# Side-chain swaps in a nanobody against a Eubacteriales PRD domain

The target was a PRD domain from Eubacteriales.

Target sequence: MNEMETLYERLAILEQGGLITPHVSEQVKKIIGLVFERKERPDMEKLEMFTTHIAMAIQRILNGERENPLDDAVLAGLREEAVYPDAERFAQNIYEHTDIEFPEVEKGYLVVHLCNLFS

Starting nanobody, numbered sequentially along the chain: QLQLVESGGGLVQAGGSLRLSCTASGSTPPNGWFRQGPGKEREFVAVIGPKGDSTYYVDSVKGRFTISRDNAKNTLYLQMNSLKSEDTAVYYCAARNKKKKTLGYWGKGTRVTVSS

All structures and effects on binding described here were computed, and none was measured in an experiment.

## L103K

Replacing Leu103, in the nanobody's CDR3 loop, with lysine was predicted to weaken binding. The leucine had rested against target Leu19 and formed a backbone-to-backbone hydrogen bond with target Gly18. The mutant could not be placed reliably, so its contacts were unknown, although a charged side chain was plausibly a poor partner for Leu19. The starting design remained the template for further swaps.

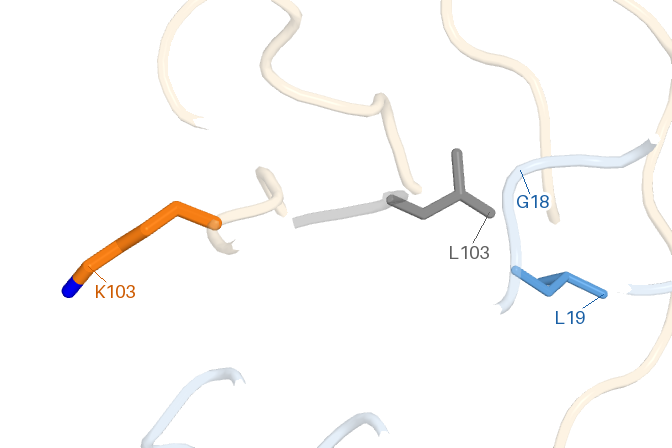
L103K laid onto the template's pose near target Gly18 and Leu19, with the old side chain in gray, the new one in orange and target residues in blue. Each close-up shows one of several predicted models, with close polar atoms joined by dashes; the description keeps to bonds found in a majority of the models.

## G104I

The neighboring swap, G104I, also came out behind in the prediction and was dropped. Gly104 had made no consistent contact with the target, and the isoleucine mutant gave no dependable binding geometry. The contacts therefore offered no explanation; the base of CDR3 may have needed glycine's small size or backbone freedom.

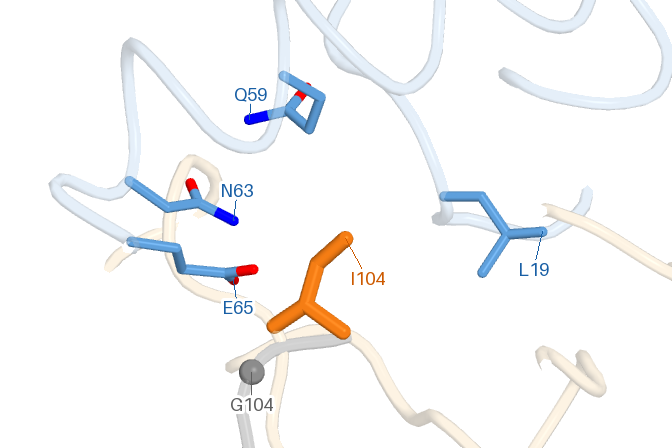
G104I with target Leu19, Gln59, Asn63 and Glu65.

## Y56L and T102V

Together, Y56L on the strand following the CDR2 turn and T102V in CDR3 were predicted to strengthen binding. Leu56 kept the tyrosine's contacts with target Ile13 and Leu14 but gave up its hydrogen bond to target Arg10. Thr102 had lain against target Leu19, Ile20 and Gln59, whereas Val102 met Gly18 and Ile20.

Each swap removed a hydroxyl group beside aliphatic target residues, which may have suited this largely nonpolar surface. Neither was tested alone, so the gain belonged to the pair, and both entered the template.

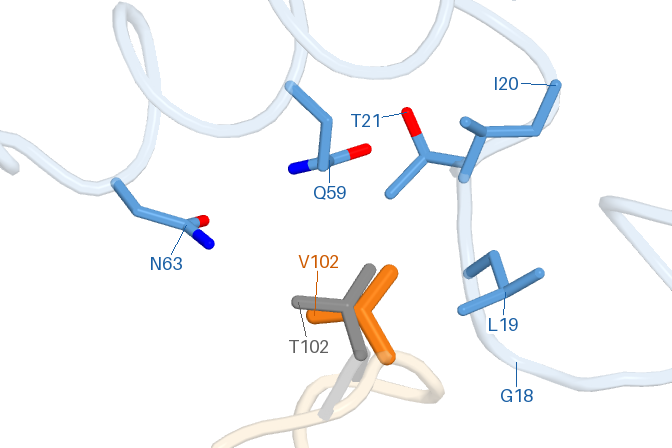
T102V with target Gly18, Leu19, Ile20, Thr21, Gln59 and Asn63.

## P50W

Predicted binding was essentially unchanged by P50W in CDR2. Pro50 had no stable target contact, and the much larger tryptophan only grazed target Gln16, suggesting that its ring found little surface to bury. The template kept proline.

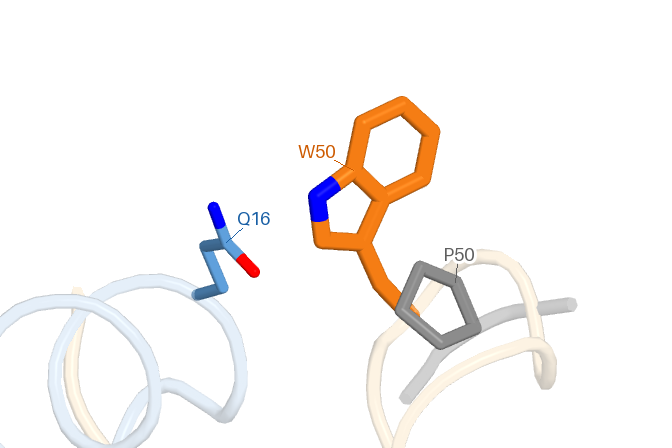
P50W beside target Gln16.

## N31G

In CDR1, N31G was predicted to boost binding. Asparagine and glycine both only brushed target Gly17, and the contact changes lay elsewhere. Nanobody Val47, Pro50 and Ser54 gained contacts with target Leu14, Gln16 and Ile13, respectively. Nanobody Asp59 lost a salt bridge to target Arg10 but also escaped the like charge of target Glu48, while nanobody Val102 left target Ile20.

Removing the side chain may have let the CDR2 region settle more closely against the target helix carrying Ile13 and Leu14. The swap was carried forward.

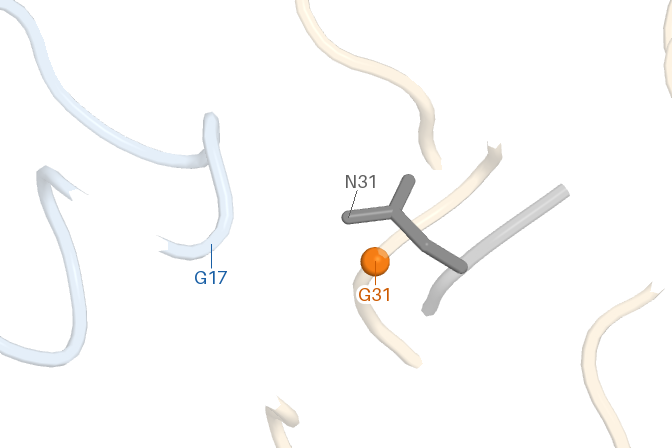
N31G beside target Gly17.

## V47G

Trimming Val47, at the start of CDR2, to glycine reduced predicted binding. Valine had fitted against target Leu14, Gly17 and Leu19, whereas glycine scarcely reached Leu19. Nanobody Leu103 also lost the contact it now made with target Gln59. The swap probably left a gap over the hydrophobic patch, and valine was retained.

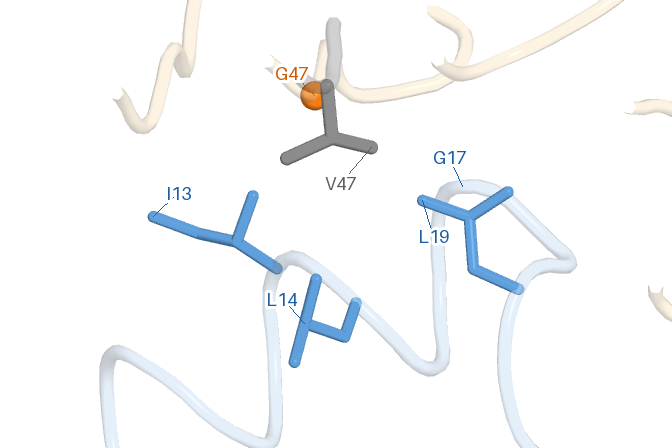
V47G with target Ile13, Leu14, Gly17 and Leu19.

## L56Y and L103K

A mutant combining the reversion L56Y with L103K came out far behind in the prediction. In the template, Leu56 contacted target Arg10, Ile13 and Leu14; tyrosine kept the first two, lost Leu14 and hydrogen-bonded to target Thr52. Lys103 exchanged the leucine's contact with target Gln59 for a glancing one with Asn63. Nanobody Asn97 gained a backbone hydrogen bond to target Gly18, but nanobody Ser54 and Asp59 parted from target Ile13 and Met49, respectively.

The new hydrogen bonds apparently did not repay the lost packing. L103K had been unfavorable alone in the starting design, but its share of this larger loss could not be separated. Neither swap was kept.

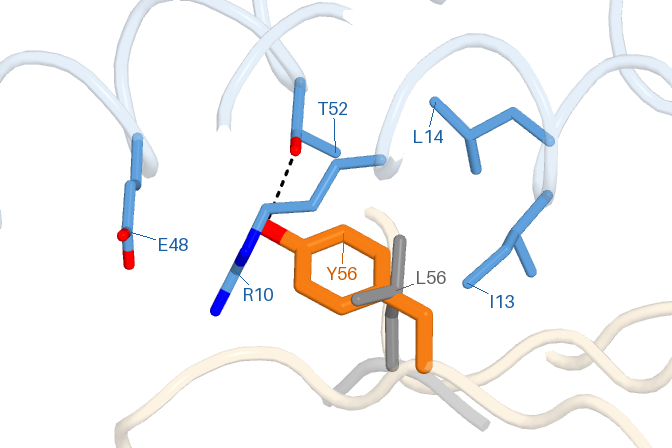
L56Y with target Arg10, Ile13, Leu14, Glu48 and Thr52.

## G32W

G32W, at the end of CDR1, was predicted to be severely damaging. Gly32 had sat just within reach of target Leu19, and no trustworthy pose emerged for the mutant. A likely reading was that an indole ring had no room so close to the target's loop. The template was left as it stood.

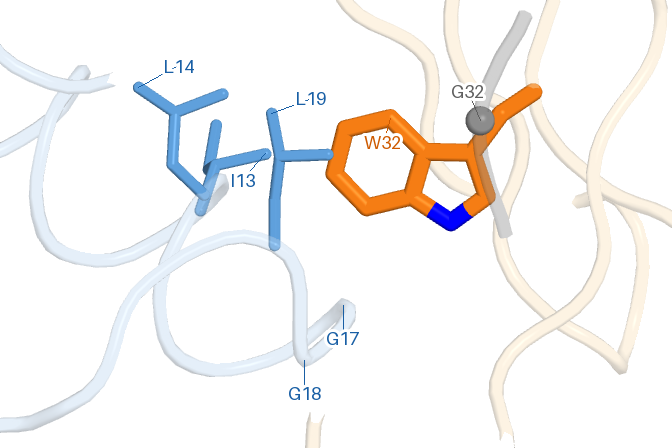
G32W with target Ile13, Leu14, Gly17, Gly18 and Leu19.

## P50N

Asparagine in place of Pro50 was predicted to be tolerated, with no clear gain. The proline by now leaned on target Gln16, which asparagine only skimmed. As with tryptophan, the identity of this side chain seemed to matter little, and proline stayed.

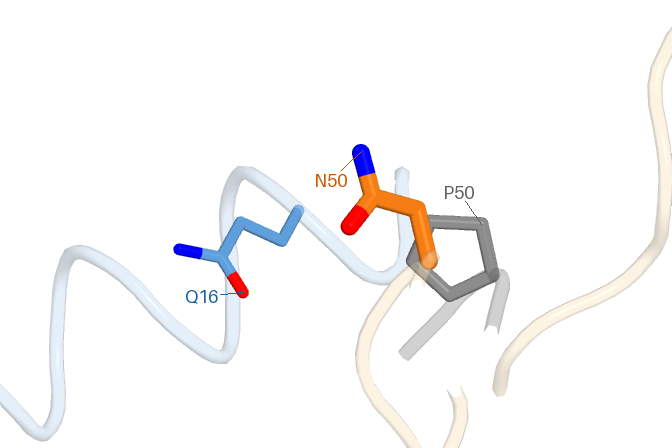
P50N beside target Gln16.

## V47Y

Predicted binding was sharply reduced by V47Y. Tyrosine retained the valine's contacts with target Gly17 and Leu19 but traded Leu14 for Ile13, and the nanobody shifted on the target. Its Phe34 lost target Leu19, its Pro50 lost target Gln16, and its Asp59 approached the like-charged target Glu48. Nanobody Arg42 gained a backbone hydrogen bond to target Arg60, and nanobody Glu41 moved away from target Glu106, but these changes did not compensate. The ring appeared too large for the site, and the mutant was discarded.

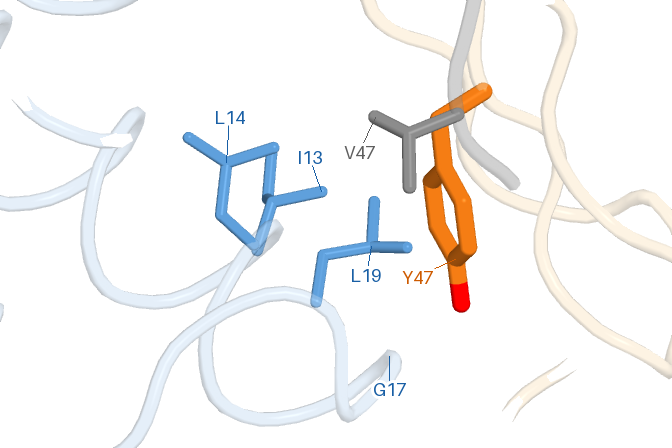
V47Y with target Ile13, Leu14, Gly17 and Leu19.

## V47M

V47M was likewise predicted to diminish binding greatly. Methionine reached target Ile13, Leu14 and Leu19 but lost Gly17. Nanobody Pro50 and Ser54 separated from target Gln16 and Ile13, and nanobody Asp59 again neared target Glu48.

Nonpolar character was thus not enough. Taken with the glycine and tyrosine mutants, this suggested that the compact valine filled the space without prying CDR2 off the target helix. Val47 remained in the template.

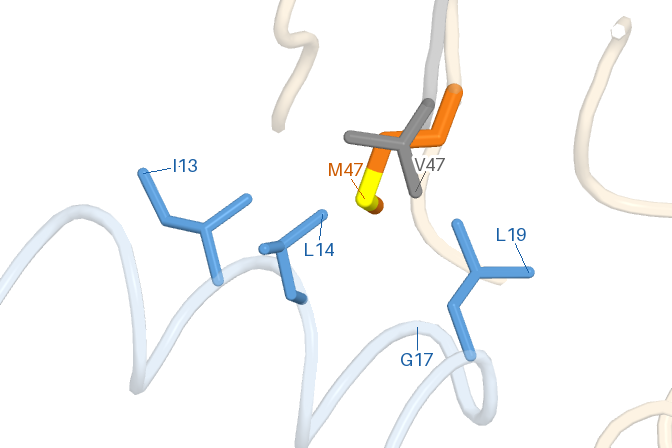
V47M with target Ile13, Leu14, Gly17 and Leu19.

## R96N

At the start of CDR3, R96N left predicted binding about the same. Asparagine lay against target Gly18 just as arginine had, implying that this contact required neither a positive charge nor a long side chain. The swap was not adopted.

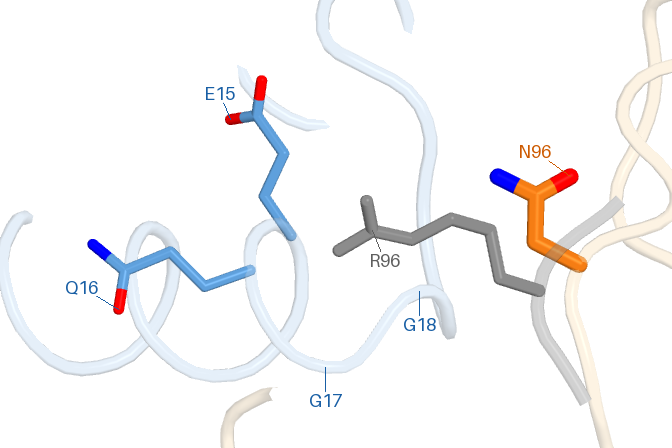
R96N with target Glu15, Gln16, Gly17 and Gly18.

## R96Q

Glutamine at the same position was predicted to weaken binding and was set aside. It too preserved the contact with target Gly18, so the contacts did not explain why it fared worse than asparagine, which is just one methylene shorter.

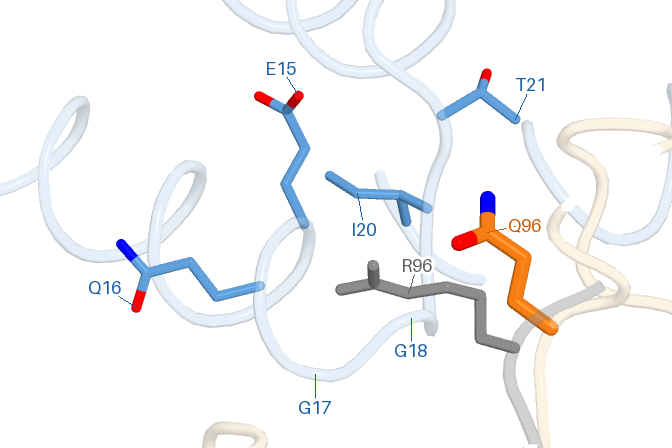
R96Q with target Glu15 through Gly18, Ile20 and Thr21.

## R96H

The R96H mutant came out level with the template in the prediction. Histidine also maintained the contact with target Gly18, consistent with a site that accepted several polar side chains, though not all. Arg96 was kept.

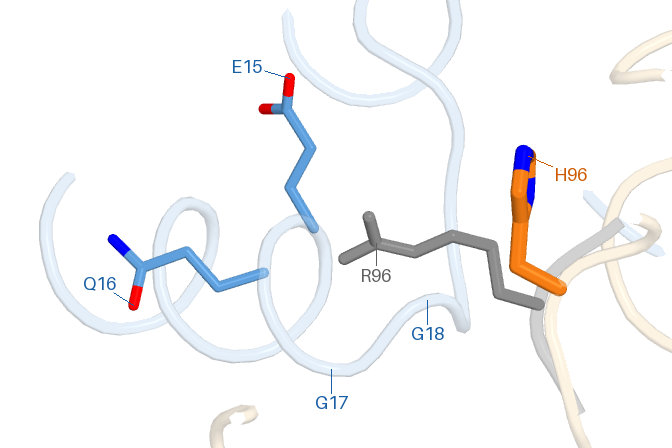
R96H with target Glu15, Gln16, Gly17 and Gly18.

## G49T

The CDR2 swap G49T was predicted to be advantageous. Glycine had made only marginal contact with target Gly17, whereas threonine sat against target Gln16. A small branched side chain may have filled unused space at the end of the target helix, outweighing the loss of contact between nanobody Leu103 and target Gln59. This mutant became the template.

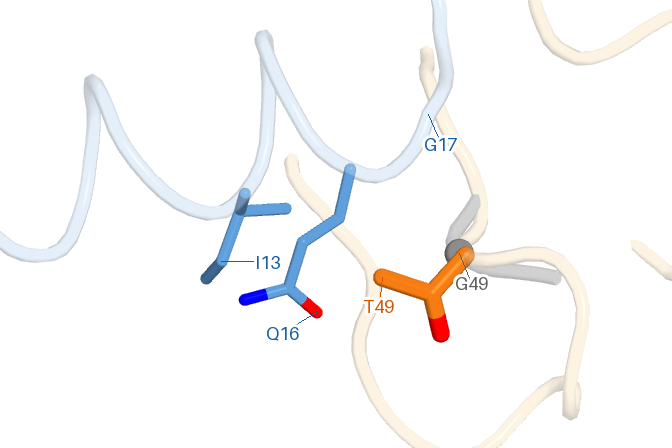
G49T with target Ile13, Gln16 and Gly17.

## P30G

Predicted binding was improved by P30G in CDR1. Pro30 had no persistent target contact, and Gly30 touched target Gly17 only lightly, but the adjacent nanobody Gly31 gained a backbone-to-backbone hydrogen bond with Gly17. Releasing the constraint of the proline ring probably allowed the loop to turn its backbone toward the target. The swap was retained.

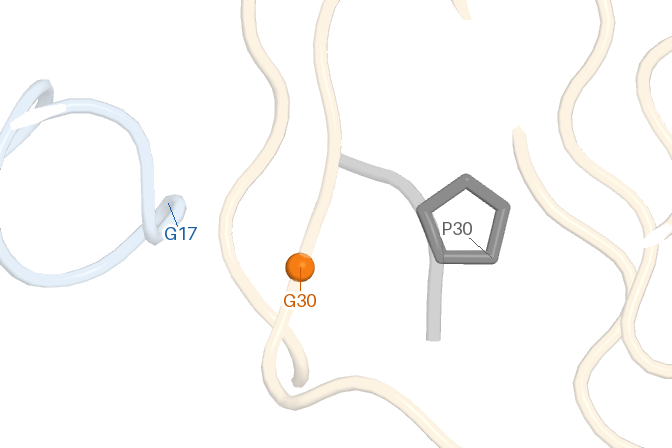
P30G near target Gly17, with the previous nanobody laid onto the new pose.

## P30G, N31G, G49T, Y56L and T102V combined

The best design carried these five swaps and came out far ahead of the starting nanobody in the prediction, with a confidently modelled interface.

Final sequence: QLQLVESGGGLVQAGGSLRLSCTASGSTPGGGWFRQGPGKEREFVAVITPKGDSTLYVDSVKGRFTISRDNAKNTLYLQMNSLKSEDTAVYYCAARNKKKKVLGYWGKGTRVTVSS

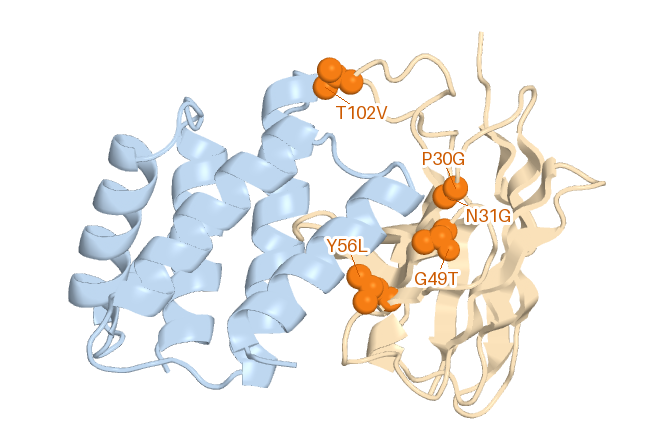
The whole final complex, with the target in pale blue, the nanobody in pale orange and the side chains that differ from the start as orange spheres.

## What the predictions favored

The predictions favored a closely fitted nonpolar surface over target Ile13, Leu14, Leu19 and Met56, supplied by nanobody Phe34, Phe44, Val47 and Leu56. Position 47 did best with the compact valine. Leucine at 56 and valine at 102 were supported only as a pair.

Around target Gln16 and Gly17, small nanobody residues were preferred: glycines at 30 and 31, which accompanied a backbone hydrogen bond, and threonine at 49, although its contact with Gln16 was not among the main ones in the final model.

Polar contacts completed the interface. Nanobody Glu41 formed a salt bridge with target Arg60 and a hydrogen bond with target His113. Nanobody Gln36, Arg42 and Trp106 engaged the acidic target pair Glu65 and Glu67. These nanobody residues and the two phenylalanines were never swapped, so their importance was inferred from contacts alone.

The changes to avoid, on these predictions, were shrinking or enlarging nanobody Val47, tryptophan at 32, isoleucine at 104, lysine at 103 and glutamine at 96. The other swaps tried at positions 50 and 96 were tolerated but offered no predicted gain.